# Minibinder mutations against a putative glutathione S-transferase-related transmembrane protein

The target is a putative glutathione S-transferase-related transmembrane protein.

Target sequence: MIGRALFSSPGVGTADRGSSSKETSETGEREMTESLFPDAKAPDSDTRELKLVRLMDAPREKIFRAWTTPELLKPWFCPAPWRVSHAELDVRPGGSNLIVMNGPDGEEFPNRGVYLEVVPNEKLVFTDAYTEAWVPSGKPFFTGIILLEDEGGKTRYTAIARHWSEEDRKAHEEMGFHEGWGKVAEQLEDFVRQMPD

Starting binder sequence: NEEEELKKEIRESLIKIEKSDKFLVEAHELFKVLKRYRGLKNAKKIFNEELSIFKKKYGPDFNFGSLFSLYFFISLLFSKR

This is the structural model for those sequences.
Amino acid sequence: MIGRALFSSPGVGTADRGSSSKETSETGEREMTESLFPDAKAPDSDTRELKLVRLMDAPREKIFRAWTTPELLKPWFCPAPWRVSHAELDVRPGGSNLIVMNGPDGEEFPNRGVYLEVVPNEKLVFTDAYTEAWVPSGKPFFTGIILLEDEGGKTRYTAIARHWSEEDRKAHEEMGFHEGWGKVAEQLEDFVRQMPD
Amino acid sequence: NEEEELKKEIRESLIKIEKSDKFLVEAHELFKVLKRYRGLKNAKKIFNEELSIFKKKYGPDFNFGSLFSLYFFISLLFSKR
């Protein structure tokens, strides 16, 4: 097994996959061709992903703040008539989150997860595969990826659900990912357009 | 009767979701059960009651993240009918 190459010394120091390095120029880059631990590629990520893209009439900073501030997340996060009754967001890599979703007939469903990546105003990655202290959840739904790109004073909002299998992706899509996440995106845009600076 | 059969199917589906490594697929199976019974007057109420009983029995240690889509589609199935 060659895995982590824990039996192979880390050779060339290659934190980067591709490399921002070049061999022939003093532009400060060299070609990244000799890594002993090449970056893994996600297998078949397209078959495991569901994706929604919208151009939102709001700046990235408002959208990011609405995603990352409990009081600003609660008004839009659930498709109506569902709502969030409580949110706790420790927005940092490894920080936990709790979002309690409630339905119109008294339903109550706590959802716990962790943030994997936080790039202010640009990217938010979270998963329900773990809860606080990296306790495995056992029944993960998906890993979510939110990308925010400035586009002419508006924001290209990309929301991705990455599933553990093609079967999970199909199940989520057939239950109505596009309708559900689309409704939430509309609610988010409406909210952030009214949100004070 | 139909209500008793629905209760049984919900309970069996919830147990499968709890025990299965393919819990989202099993959640989709439960959604299809509820879709089949959407014409039954009390179907949503029955689902809510059985889910409440299930959550009390299996406790808050179970992450129900896989039920998010069920919440949305349960709402759609019954709010318009």

Nothing here is measured: all structures and effects on binding come from computational prediction.

## Helices 2 and 4 and the neighboring loops

The first candidate has phenylalanine in place of Tyr71, a residue on binder helix 4 that lies against the target's Trp82 and Phe109. With the starting design as reference, predicted affinity is maintained. Phenylalanine meets the same partners, which suggests that the ring matters more than the hydroxyl at this stage. The starting sequence remains the working design.

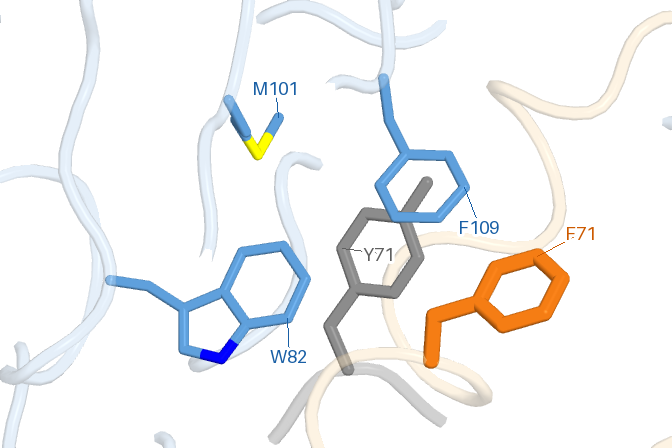
Phenylalanine in place of binder Tyr71, with the old side chain in gray, the new one in orange and target Trp82, Met101 and Phe109 in blue. Only one of the repeated predictions is pictured each time, with dashes for its possible hydrogen bonds; the text goes by what most predictions agree on, which may be fewer bonds.

The next candidate combines arginine in place of Lys22 with tryptophan in place of Phe72. The loop lysine grazes target Glu167, while the helix 4 phenylalanine rests on target Pro79 and Gly180. The pair leaves the modelled stability of the complex unchanged. Arg22 still only brushes the glutamate, whereas Trp72 adds contacts with target Trp82 and Glu179 and a hydrogen bond to the Pro79 backbone. Elsewhere, binder His28 gains a hydrogen bond to target Glu174, and binder Phe23 loses target Pro140. The added contacts bring no evident benefit, and neither mutation is kept.

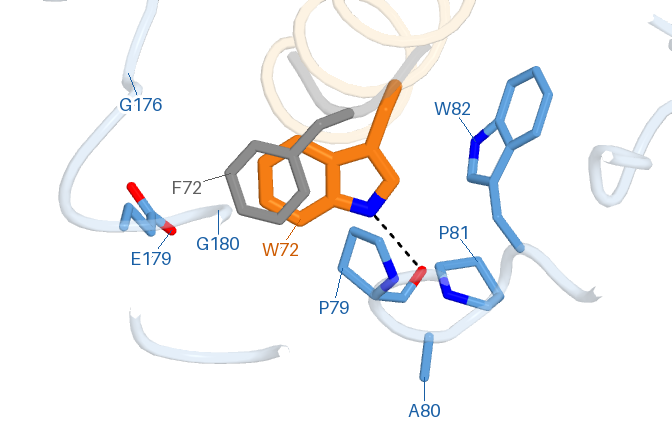
Tryptophan in place of binder Phe72, near target Pro79, Trp82, Glu179 and Gly180.

Tyrosine in place of Leu70 alters a helix 4 residue that touches target Met175. Under this mutation, computed affinity does not move. The tyrosine gives up the methionine and only skims target Phe141, while binder His28 again bonds to target Glu174. The leucine's contact appears dispensable, or is compensated, and the working design stays the same.

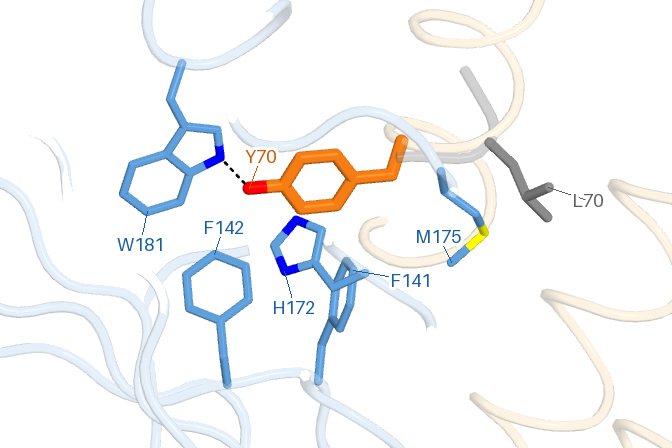
Tyrosine in place of binder Leu70, with target Phe141, His172 and Met175.

Two helix 2 mutations are examined together: asparagine in place of Phe23 and alanine in place of His28. The phenylalanine contacts target Lys139 and Pro140, and the histidine contacts target Ala171, Glu174 and Met175. Predicted binding is unaffected. The smaller residues let go of Pro140 and Glu174 but keep the other partners, and binder Lys32 forms a salt bridge with Glu174 that may offset the losses. Neither mutation is carried forward.

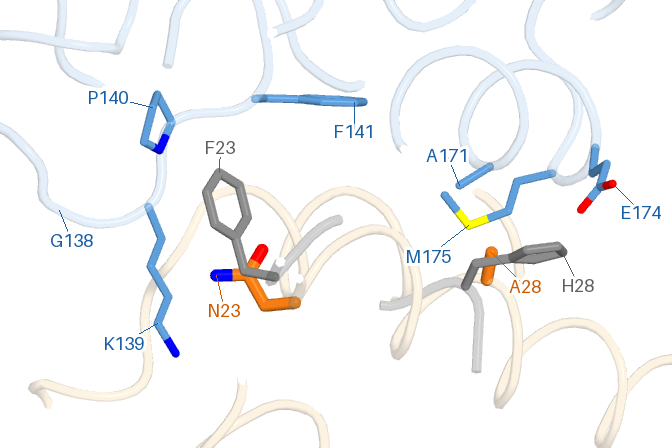
Asparagine in place of binder Phe23 and alanine in place of His28, facing target Lys139, Pro140, Ala171, Glu174 and Met175.

Arginine in place of Asn63 changes a loop residue in marginal contact with target Asp128, Ser137 and Lys139. Benchmarked against the working design, this candidate ranks about equally for predicted binding. The arginine lies along Lys139, and the bond from binder His28 to target Glu174 appears here too. Contact between two positively charged residues probably offers little, and Asn63 stays.

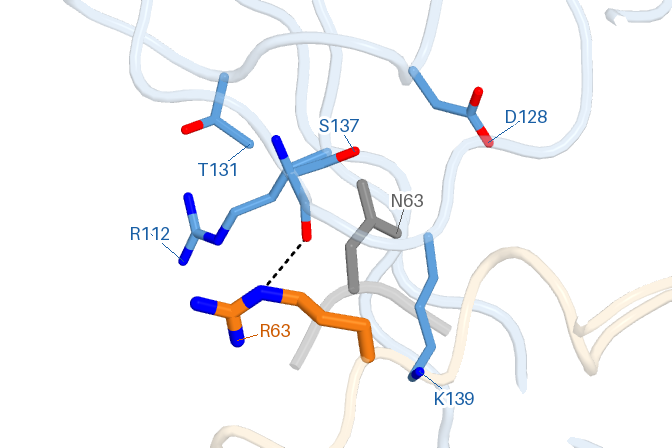
Arginine in place of binder Asn63, among target Arg112, Asp128, Ser137 and Lys139.

## The target's strands and the approach to helix 4

Alanine in place of Phe68 removes a helix 4 ring that sits against target Met101. Relative to the working design, expected affinity holds steady. The alanine touches target Phe109 instead, so the large ring does not seem essential in this setting. The mutation is not adopted.

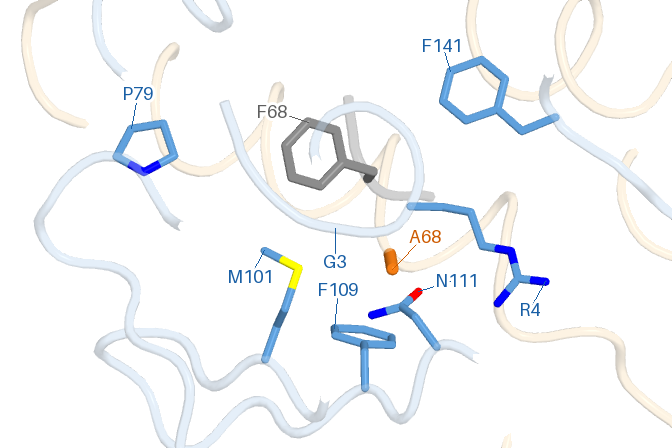
Alanine in place of binder Phe68, with target Met101, Phe109 and Asn111.

Serine in place of Phe64 comes at the start of helix 4, where the ring makes only glancing contact with target Phe109 and Asn111. The mutation is predicted to stabilize the complex. The serine settles against target Pro110, and a plausible reading is that a small side chain fits this strand better than a bulky, poorly engaged one. Ser64 enters the working design.

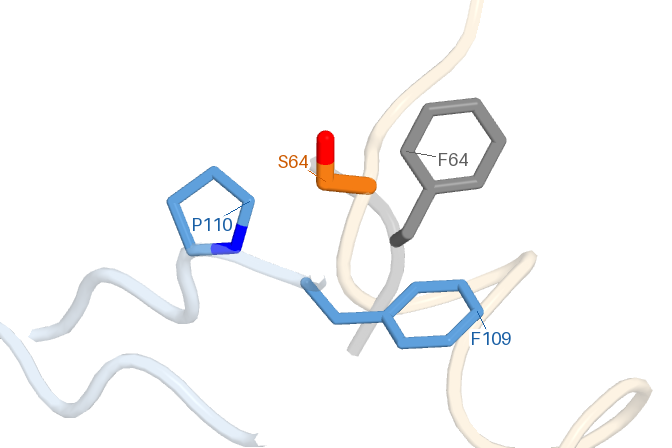
Serine in place of binder Phe64, beside target Phe109 and Pro110.

Glutamate in place of Asp61 lengthens a helix 3 residue that has no consistent partner on the target. Modelled affinity stays where it is. The glutamate finds no partner either, as might be expected for a conservative change away from the contact surface. Asp61 is retained.

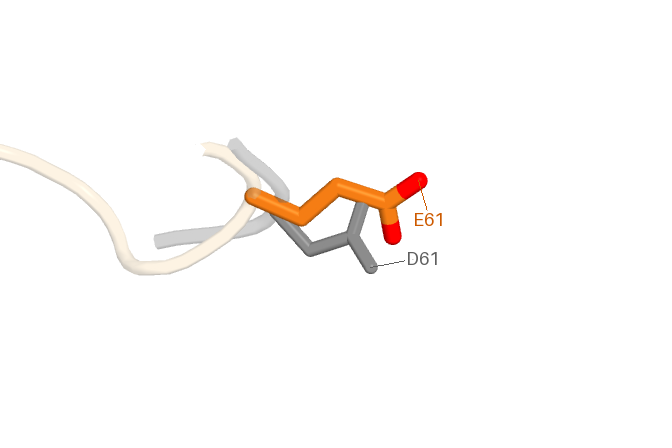
Glutamate in place of binder Asp61, with no target residue near enough to be drawn.

## Around target Phe141

This candidate carries isoleucine in place of Leu24 on helix 2 and asparagine in place of Phe73 on helix 4. The leucine contacts target Phe141, Asp168 and Met175, and the phenylalanine covers target His172, Met175 and Gly176. Predicted binding is diminished by the pair.

Ile24 no longer reaches Met175. Asn73 still touches that methionine and hydrogen-bonds to its backbone, but loses the ring's other partners. The binder also repositions, losing its Tyr71 contact with target Glu107 and its Ser75 hydrogen bond to target Trp82. Poorer nonpolar coverage around the methionine is a likely cause, although the two mutations cannot be separated. Both are dropped.

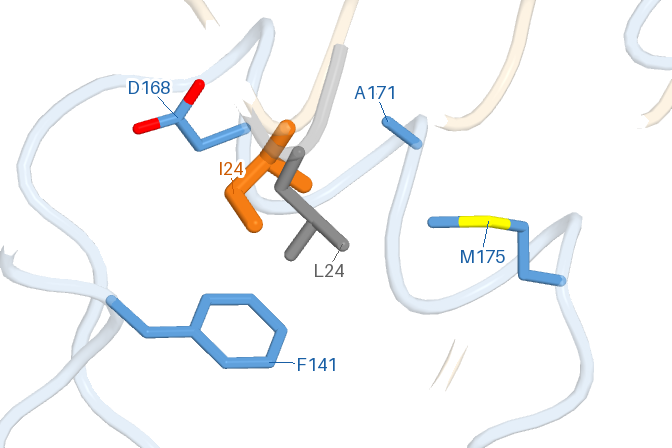
Isoleucine in place of binder Leu24, with the earlier binder superposed on the new pose, near target Phe141, Asp168, Ala171 and Met175.

Leucine in place of Ser66 replaces a helix 4 residue that hydrogen-bonds to the backbone of target Lys139. Compared with the working design, the candidate ranks higher for computed binding. The leucine leans on target Phe141, and the binder sits differently: its Lys55 now touches target Phe109 and bonds to the Glu108 backbone, and its Gly65 backbone bonds to target Asn111. The salt bridge from binder Lys44 to target Asp105 is lost, as is the bond from binder Ser75 to target Trp82. Covering an aromatic ring and engaging the strands apparently outweigh the lost polar links. Leu66 is carried forward.

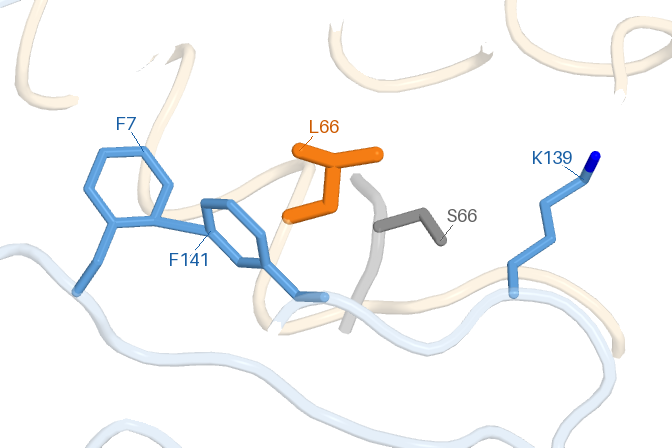
Leucine in place of binder Ser66, with target Phe7, Lys139 and Phe141.

Threonine in place of Leu24 is paired with phenylalanine in place of Leu51. In the working design, Leu24 now contacts only target Phe141 and Asp168, and Leu51 on helix 3 makes no lasting contact. Predicted affinity increases over the working design. Thr24 keeps both partners, Phe51 reaches target Phe109, and the binder adjusts its position, with its Asn63 bonding to the backbone of target Arg112. The new aromatic contact is an appealing explanation, but neither mutation is tested alone. Both join the working design.

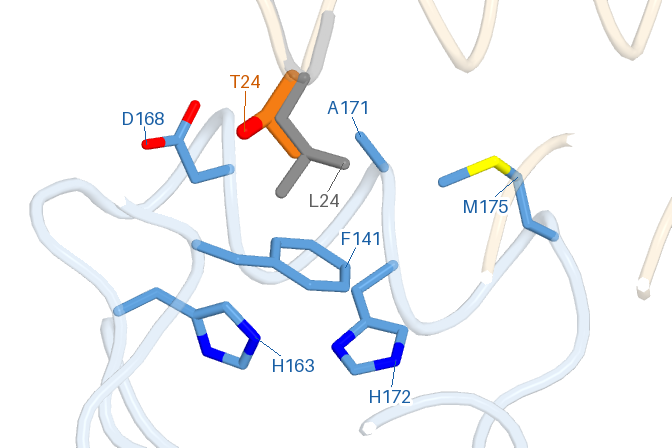
Threonine in place of binder Leu24, near target Phe141, Asp168, Ala171 and His172.

Arginine in place of Gly65 adds a side chain at a helix 4 position whose backbone bonds to target Asn111. In the prediction, this leaves the complex about as stable as before. The arginine extends to target Asp128, Phe141 and Phe142, but the backbone bond disappears, so gain and loss may cancel. Gly65 stays.

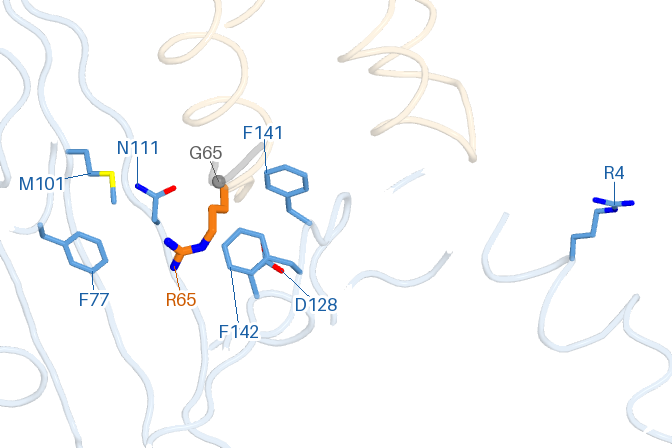
Arginine in place of binder Gly65, with target Asn111, Asp128, Phe141 and Phe142.

## The patches at target Phe109 and Met175

Leucine in place of Lys55 changes the helix 3 residue that touches target Phe109 and bonds to the Glu108 backbone. Under this mutation, expected affinity does not move. The leucine keeps the ring contact without the hydrogen bond, which suggests that nonpolar contact is enough here. The working design keeps Lys55.

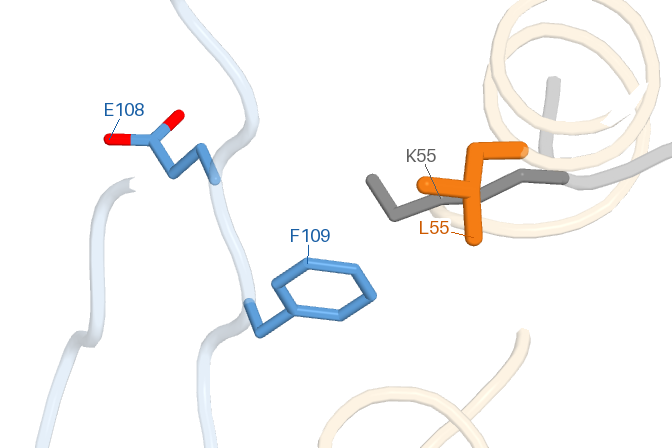
Leucine in place of binder Lys55, beside target Glu108 and Phe109.

Aspartate in place of Phe31 is examined along with serine in place of Tyr71. The helix 2 phenylalanine rests on target Met175, while the tyrosine contacts target Trp82, Glu107 and Phe109 and hydrogen-bonds to the glutamate. Modelled binding is weakened. Asp31 remains against the methionine, Ser71 keeps both aromatic partners but loses the glutamate, and binder His28 loses its bond to target Glu174. Removing either ring could plausibly cost nonpolar surface, and neither mutation is kept.

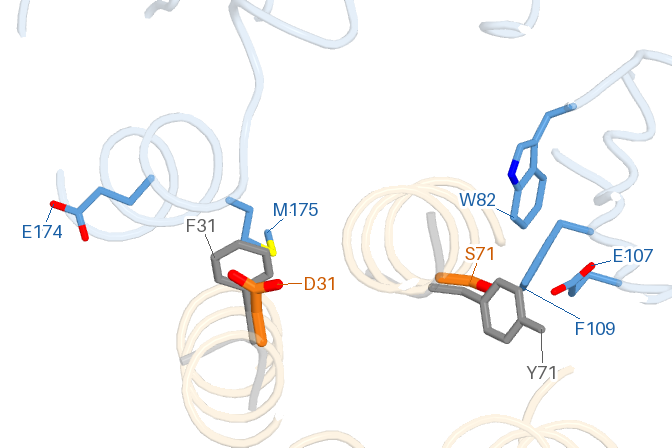
Aspartate in place of binder Phe31 and serine in place of Tyr71, with target Trp82, Glu107, Phe109, Glu174 and Met175.

Another candidate has only aspartate in place of Phe31, the ring lying on target Met175. Benchmarked against the working design, it ranks far lower for predicted binding. The aspartate still touches the methionine, so the likely problem is chemical: a carboxylate is costly to strip of water beside a nonpolar side chain, and nearby target Glu174 may repel it. This mutation could account for the preceding loss by itself, though the contacts do not explain why the pair fares less badly. Phe31 stays.

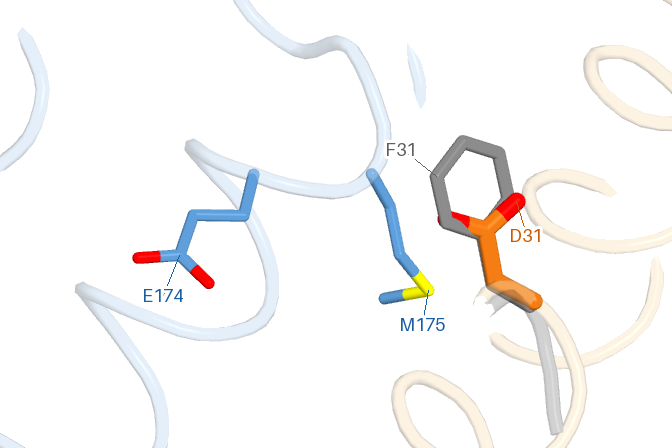
Aspartate in place of binder Phe31, next to target Glu174 and Met175.

Glutamine in place of Ser69 enlarges a helix 4 residue that contacts target Phe141. With the working design as reference, computed affinity is maintained. The glutamine keeps that contact and bonds to the backbone of target Met175. The binder shifts, bringing its Ala27 against the methionine and breaking the salt bridge from its Lys80 to target Glu179. The exchange seems roughly even, and Ser69 is retained.

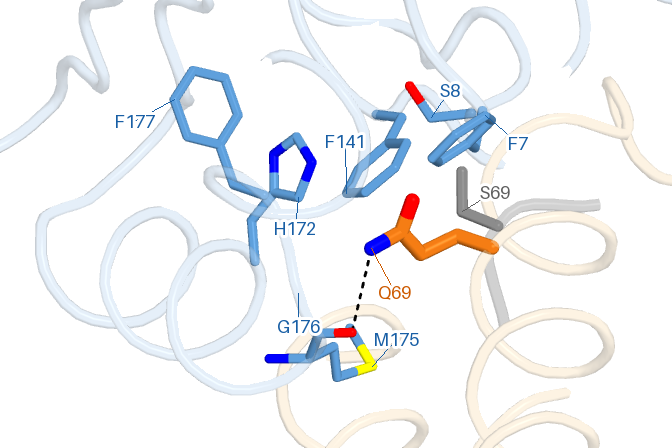
Glutamine in place of binder Ser69, among target Phe141, His172, Met175 and Gly176.

## The whole interface

The best design overall carries Thr24, Phe51, Ser64 and Leu66. It ranks far above the starting design for predicted binding, and its interface is modelled with confidence.

Final binder sequence: NEEEELKKEIRESLIKIEKSDKFTVEAHELFKVLKRYRGLKNAKKIFNEEFSIFKKKYGPDFNSGLLFSLYFFISLLFSKR

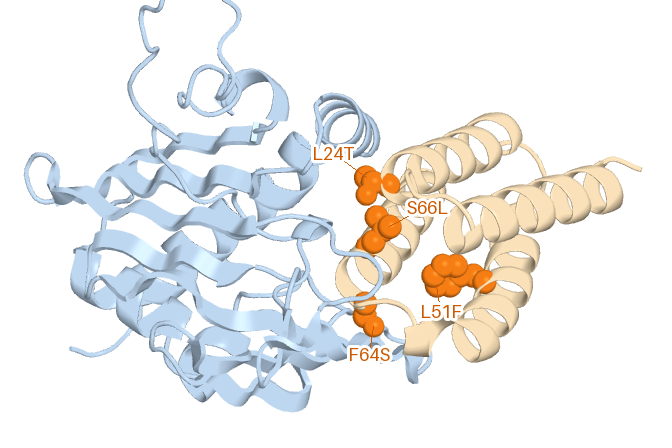
The final complex, with the target in pale blue, the binder in pale orange and the side chains that differ from the start as orange spheres.

The predictions favor nonpolar coverage of the target's Met175, Phe141 and Phe109. At Met175, the binder supplies Phe31 and Phe73. At Phe141, leucine at binder position 66 does better than a hydrogen-bonding serine. Beside Phe109 and Pro110, a small serine at binder position 64 is preferred to phenylalanine, and binder Phe51, which meets Phe109, is favored in combination with Thr24.

Binder Phe68, Tyr71 and Phe72 line the surface around target Trp82, with some latitude: in the starting design, alanine at 68, phenylalanine at 71 and tryptophan at 72 (alongside Arg22) are each tolerated. Longer polar side chains at binder positions 63, 65 and 69 make new contacts without improving predicted binding. What the predictions most clearly disfavor is aspartate at binder position 31, against the target's methionine. They also disfavor Ile24 combined with Asn73, which thins the nonpolar cover of the same patch.